The starting design was a nanobody modelled against a DUF1801 domain-containing protein from Methanobacteriales, with all three CDR loops touching the target.

Target sequence: MAERVKLDEYLGDYPRDIQILSRKLRDLILDIEPEFDEVIRWNNLTYGRGKMLMAIVIHKKHLNLEFANGRSLVESGFPLEGTGKNLRHLKILTEPDLESDLLRKIIKKIHRNRFK

Starting nanobody: QVQLVESGGGSVQAGGSLRLSCAASGQTSSIFAMGWFRQAPGKEREGVAALTTKGGNTYYADSVKGRFTVSLDNAKNTVYLQMNSLKPEDTALYYCAALESRFGDFEDANEWDYWGQGTQVTVSA

Residues are numbered sequentially along each chain, not by an antibody scheme. The nanobody surrounded Trp42, in a target loop, with Phe32 and Ala33 of CDR1, Thr52 and Tyr59 of CDR2, and Leu99, Phe106 and Trp112 of CDR3. Its Arg102 and Phe103, also in CDR3, reached across the target's strands, and its Glu111 formed a salt bridge with target Arg41. Nothing was measured: the structures were predicted, and each change was judged by how a model rated the interface.

The first step paired N57S with F103Y. Binder Asn57, in CDR2, had no consistent partner, while Phe103 made a backbone hydrogen bond to target Arg41 and lay in a largely nonpolar target patch: Met52, Leu53, Met54, Ala55, Glu66, Phe67, Ala68 and Leu87. The variant came out far behind the starting design in the prediction and could not be placed reliably on the target. Burying a hydroxyl in that patch may have been costly, though N57S could also have contributed.

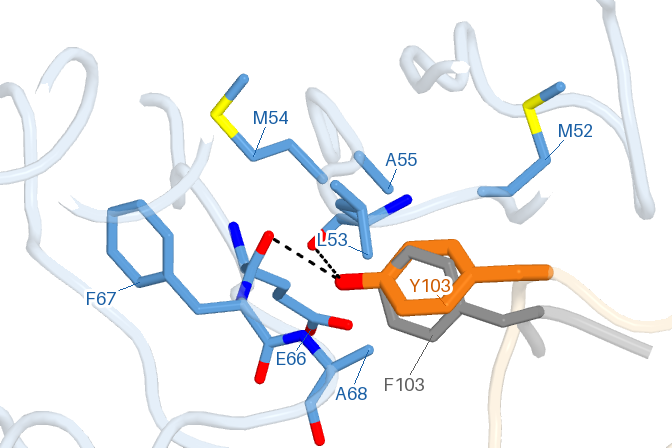
F103Y among target Met52, Met54 and Phe67, with the old side chain gray, the new one orange and target residues blue, as in all close-ups. Here and below, any dashes link polar atoms that lie close in one sampled model; the discussion ignores those that don't recur across predictions.

Next came F32Y and F103V, replacing the binder rings that rested on target Trp42 and on the nonpolar patch. The prediction was about level, so the starting design remained the incumbent. Tyr32 stayed against target Trp42 and added a hydrogen bond to its backbone, while Val103 kept the bond to target Arg41 and touched a smaller area at Thr46, Met52 and Met54. Binder Glu100 also gained hydrogen bonds to the backbone of target Asn86 and Leu87. The new bonds perhaps offset the lost packing.

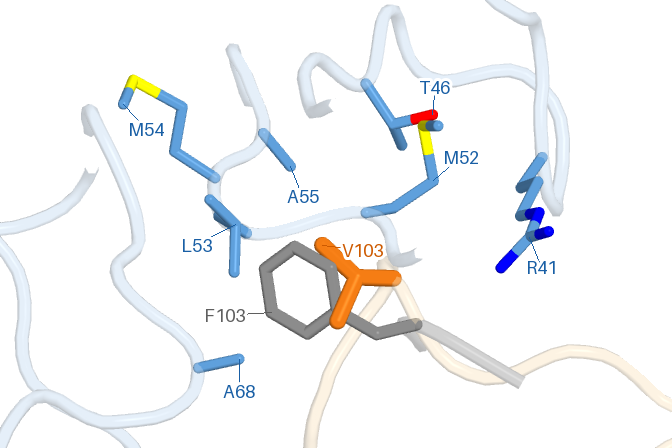
F103V near target Arg41, Thr46, Met52 and Met54.

R102I and F106W were then made together. Binder Arg102 had a salt bridge to target Glu66, a backbone hydrogen bond to Trp42 and contact with Ala55 and Val57; binder Phe106 leaned on target Trp42. This pair was predicted to boost binding and became the incumbent. Ile102 lay against target Glu66 and Leu87, and Trp106 stayed on target Trp42, although Phe103 lost its bond to target Arg41. Better nonpolar packing from the branched side chain, the broader ring or both may have outweighed the polar losses.

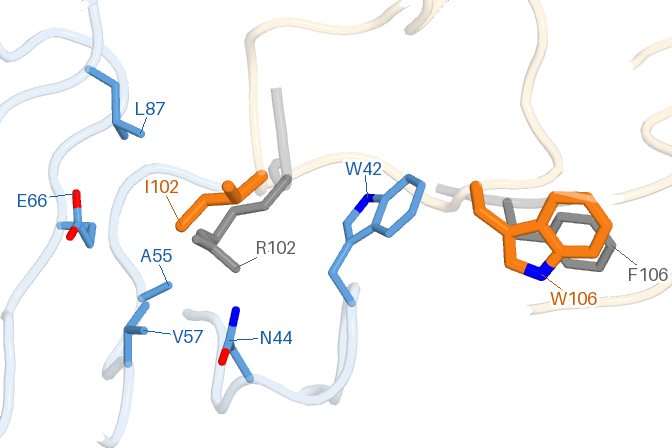
R102I and F106W with target Trp42, Glu66 and Leu87.

The following step combined Y59L, at a binder ring touching target Trp42, with F103Y in the nonpolar patch. Predicted binding diminished sharply, and no dependable complex emerged. Tyrosine at 103 had now fared badly with different partners, which cast suspicion on its hydroxyl without clearing Y59L.

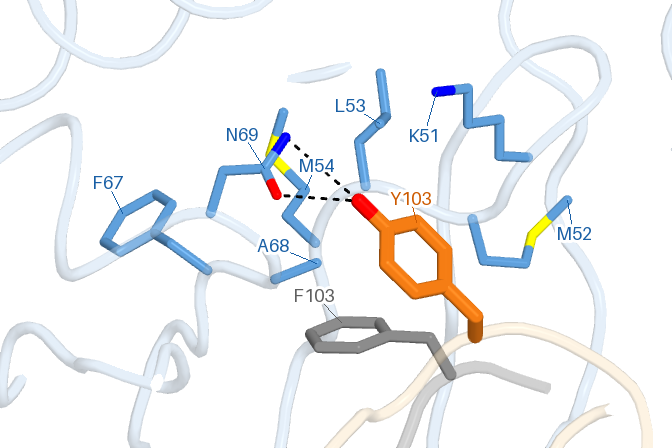
F103Y beside target Met52, Leu53, Phe67 and Ala68.

S30L and G104Y altered binder Ser30, which grazed target Gly84 from CDR1, and binder Gly104, whose backbone hydrogen-bonded to target Trp42. The result came out behind the incumbent in the prediction. Leu30 made fuller contact with target Gly84 and Tyr104 preserved the backbone bond, so the contacts did not explain the decline.

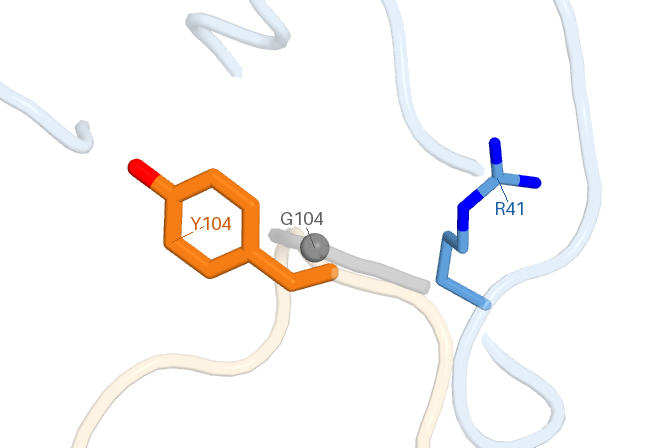
G104Y next to target Arg41.

N57R was tried with G104S. In the incumbent, Asn57 only brushed target Asn43, and Gly104 held its backbone bond to target Trp42. The variant came out ahead in the prediction, and both substitutions were carried forward. Arg57 lay along target Asn43 and hydrogen-bonded to it, binder Tyr59 gained its own bond to that residue, and Ser104 kept the bond to target Trp42. Arginine's long reach and hydrogen-bond donors suit an asparagine partner and plausibly helped, but the serine's share could not be separated.

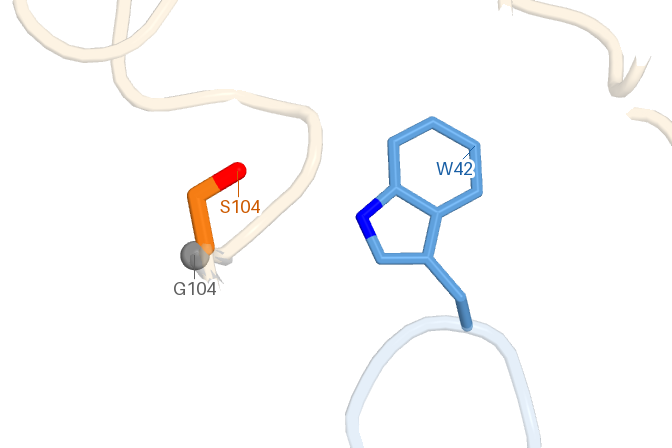
G104S next to target Trp42.

I102Y and F103D replaced the binder isoleucine resting on target Glu66 and Leu87 and the neighbouring ring in the patch. In the prediction this design fell far behind, with no trustworthy placement. Aspartate would bring a negative charge among nonpolar side chains and near target Glu66, a likely penalty, and the tyrosine may have added crowding.

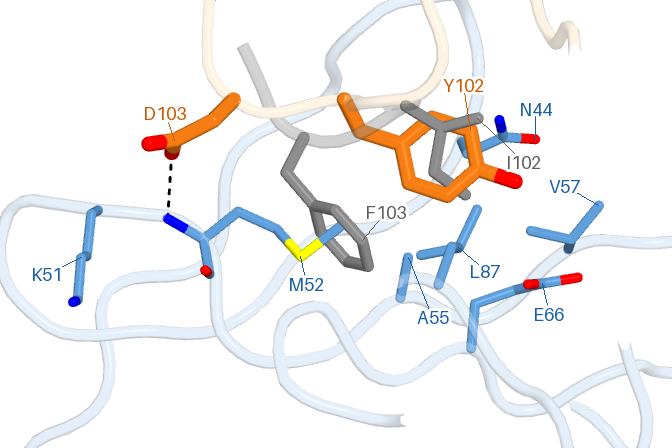
F103D and I102Y with target Met52, Val57, Glu66 and Leu87.

Another step enlarged the binder ring touching target Trp42, through F32W, and put a branched side chain in the patch, through F103I. The pair was predicted to diminish binding greatly, and the model found no convincing arrangement. Nonpolar character alone seemed insufficient at one or both sites, although valine's earlier tolerance at 103 argued against blaming the missing ring outright.

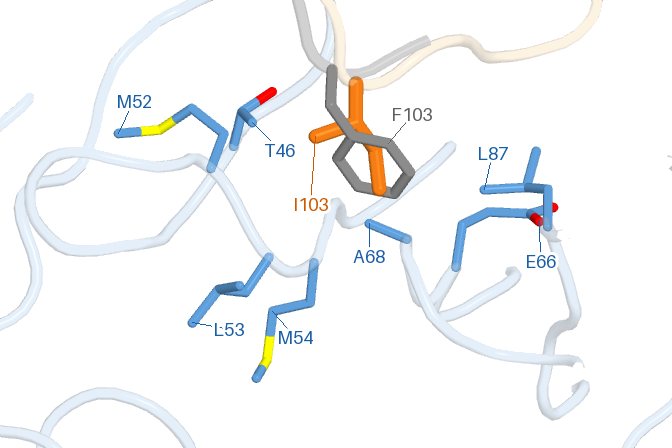
F103I among target Met52, Met54, Ala68 and Leu87.

I102R restored the original arginine where isoleucine touched target Glu66 and Leu87, while W112F shrank a binder ring lying against target Trp42. Together they came out far behind in the prediction. Arg102 regained its salt bridge to target Glu66 and spread over Trp42, Asn44, Ala55 and Val57, but Phe112 hardly reached target Trp42, and binder Tyr59 lost its bond to target Asn43. The salt bridge apparently could not compensate for a looser hold on that loop.

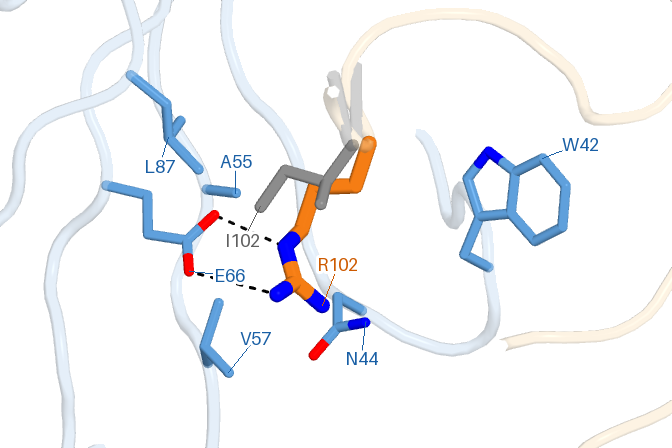
I102R with target Trp42, Asn44, Val57 and Glu66.

F103Y and W112Y placed tyrosines at the binder positions facing the patch and target Trp42, respectively. A large drop in predicted binding followed, and the nanobody's position was too uncertain to read contacts from. This fitted the earlier results with Tyr103, though the smaller ring at 112 was also a plausible cause.

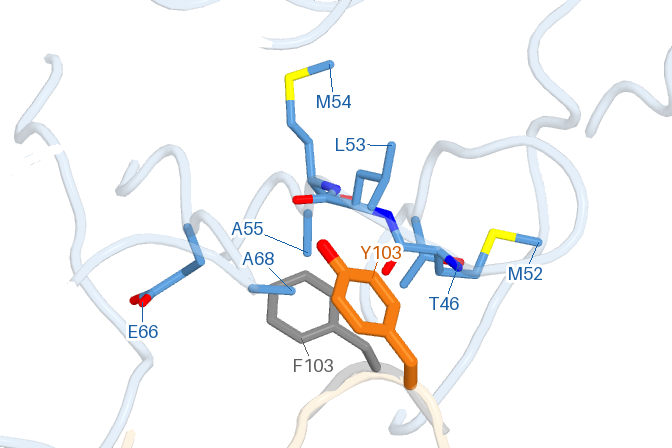
F103Y near target Thr46, Met52, Met54 and Glu66.

F32S and F103L removed the binder's phenyl rings from beside target Trp42 and from the patch. The prediction put this variant far behind the incumbent and left its docking unresolved. Serine offers little nonpolar surface and leucine lacks a flat face, so packing may have suffered at either site.

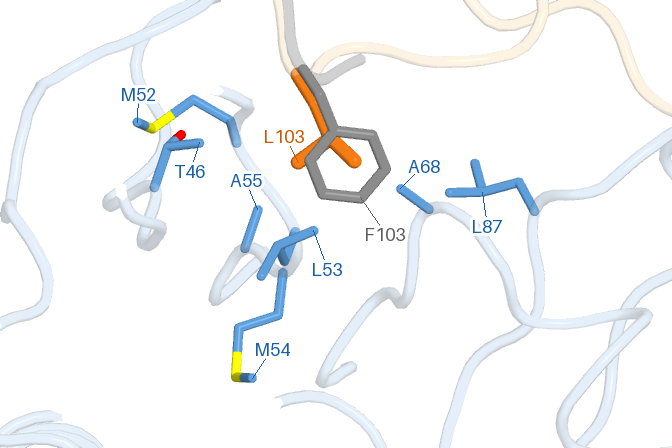
F103L among target Met52, Met54, Ala55 and Leu87.

Y59K came with I102P. Binder Tyr59 had touched target Trp42 and hydrogen-bonded to Asn43, while binder Ile102 sat on target Glu66 and Leu87. Binding was predicted to diminish steeply. Lys59 still met target Trp42 but made no bond to Asn43, and Pro102 touched target Val57 and Leu87. Elsewhere in CDR3, Glu100 and Phe103 gained contacts, but Asp105 left target Arg41 and Trp112 left target Trp42. Proline's constrained backbone may have reshaped the loop, compounding the lost hydrogen bond.

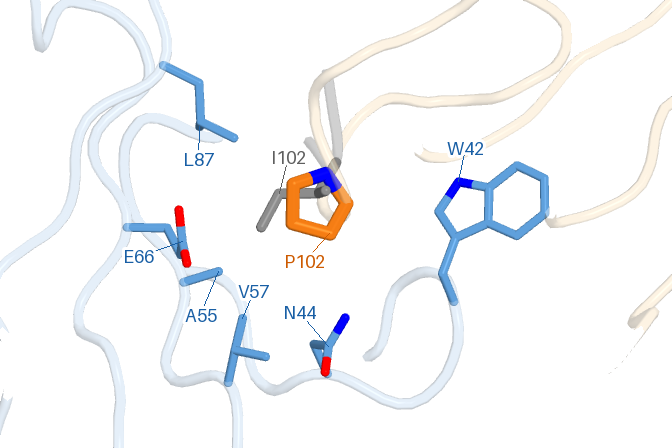
I102P with target Val57, Glu66 and Leu87.

R57K and S104R changed the binder arginine bonded to target Asn43 and the serine whose backbone bonded to target Trp42. The incumbent stayed far ahead in the prediction. Arg104 retained the backbone bond, but Lys57 only skimmed target Asn43, and binder Tyr59 lost its bond there too. Positive charge alone was probably no substitute for arginine's shape at 57, and bulk at 104 may also have hurt.

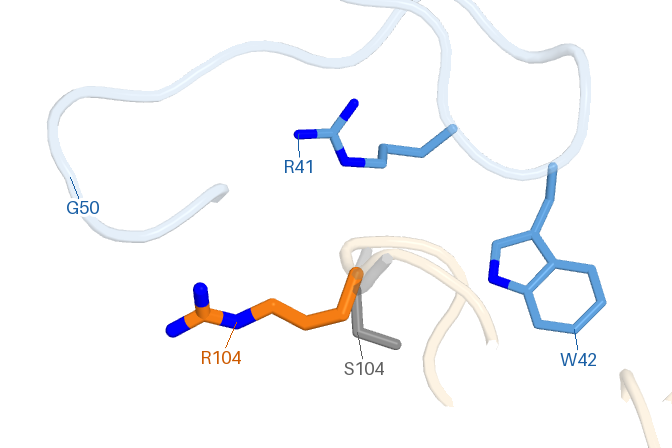
S104R near target Arg41, Trp42 and Gly50.

Within CDR2, T52V changed a residue touching target Trp42, and G55N changed one with no persistent target contact. The combination was predicted to boost binding and took over as the incumbent. Val52 remained against target Trp42, binder Ala50 now joined it, and Asn55 found no regular partner. Valine resembles threonine with a methyl in place of the hydroxyl, which may better suit an indole neighbour, although an indirect effect of Asn55 remained possible.

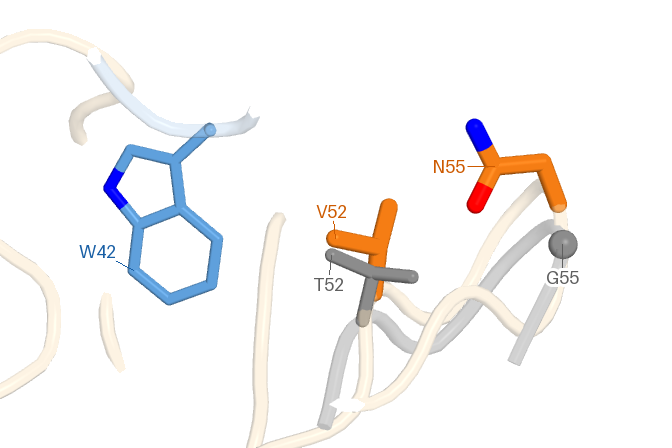
T52V and G55N with target Trp42.

A50V enlarged that binder alanine beside target Trp42, and E111D shortened a binder glutamate that by now had no lasting target contact. This step landed far behind in the prediction. Val50 still touched target Trp42 and Asp111 stayed unengaged, but binder Tyr59 lost its bond to target Asn43. Extra bulk at 50 might have nudged the target loop, though the contacts explained so large a loss only in part.

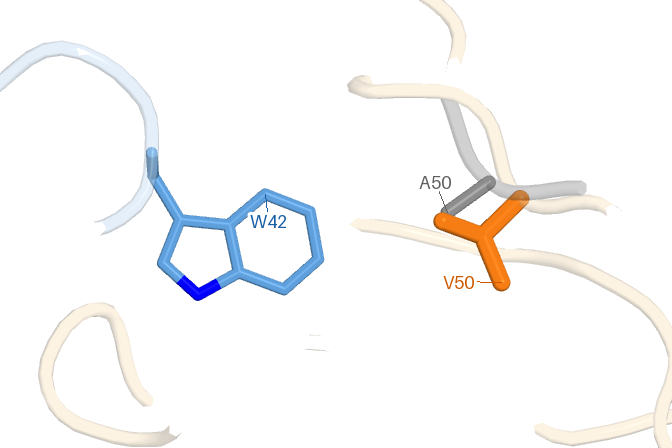
A50V beside target Trp42.

F32Y and A33L modified adjacent CDR1 residues, both in contact with target Trp42. They were predicted to diminish binding severely, and no reliable binding mode was found. Because Tyr32 had appeared earlier in a level result, crowding by leucine was the likelier explanation.

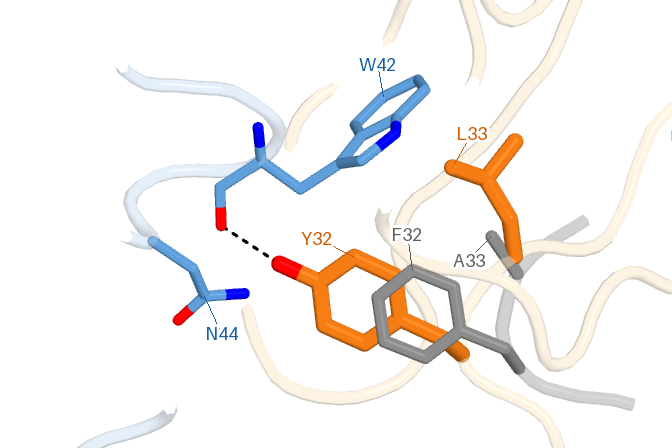
F32Y and A33L with target Trp42 and Asn44.

S101G removed a binder side chain at a position lightly touching target Trp42, and I102Y put a ring where isoleucine met target Glu66 and Leu87. The design came out far behind in the prediction, without a well-defined position on the target. Glycine may have loosened CDR3, or tyrosine may have fitted poorly, consistent with its earlier appearance at 102.

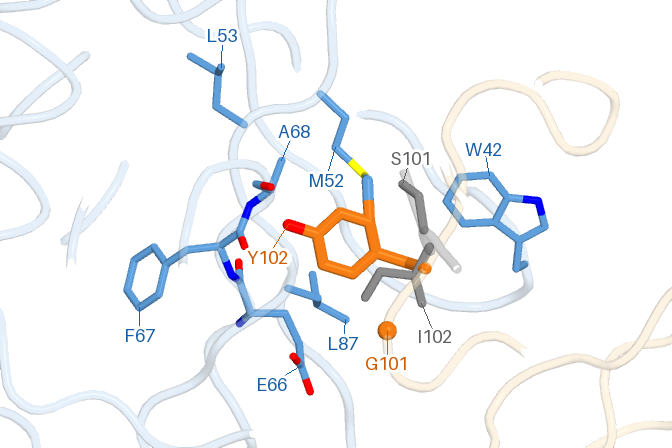
I102Y and S101G with target Trp42, Glu66 and Leu87.

The best design overall carried T52V, G55N, N57R, R102I, G104S and F106W. It came out far ahead of the start in the prediction, and its interface was modelled with moderate confidence.

Final nanobody: QVQLVESGGGSVQAGGSLRLSCAASGQTSSIFAMGWFRQAPGKEREGVAALVTKNGRTYYADSVKGRFTVSLDNAKNTVYLQMNSLKPEDTALYYCAALESIFSDWEDANEWDYWGQGTQVTVSA

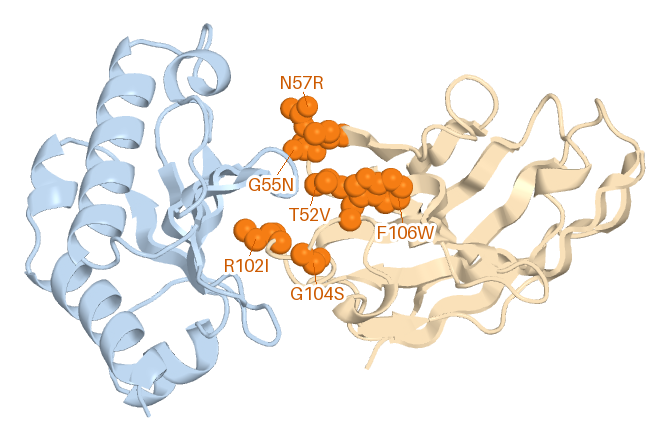
The whole final complex, with the target pale blue, the binder pale orange and side chains that differ from the start as orange spheres.

Since substitutions always came in pairs, the preferences at single positions are inferences. The predictions favored a close, mostly nonpolar enclosure for target Trp42: aromatic binder residues at 32, 59, 106 and 112, with tryptophan at the last two, small alanines at 33 and 50, and aliphatic Val52 and Leu99. Beside it they favored binder Arg57 and Tyr59 against target Asn43. In the final model the arginine retained its packing there and the tyrosine supplied the hydrogen bond, while binder Asp105 rested on target Arg41.

Across the target's strands, the predictions favored binder Ile102 against target Glu66 and Leu87, with no need for a salt bridge, and binder Phe103 in the nonpolar patch, followed by a small residue at 104 whose backbone bonded to target Trp42. Only valine replaced Phe103 without a predicted loss, and that was alongside F32Y in the starting design. The changes to avoid, by these predictions, were a hydroxyl or charge at 103, tyrosine or proline at 102, added bulk at 33, 50 or 104, a smaller ring at 112, and anything that cost binder Tyr59 its hydrogen bond to target Asn43.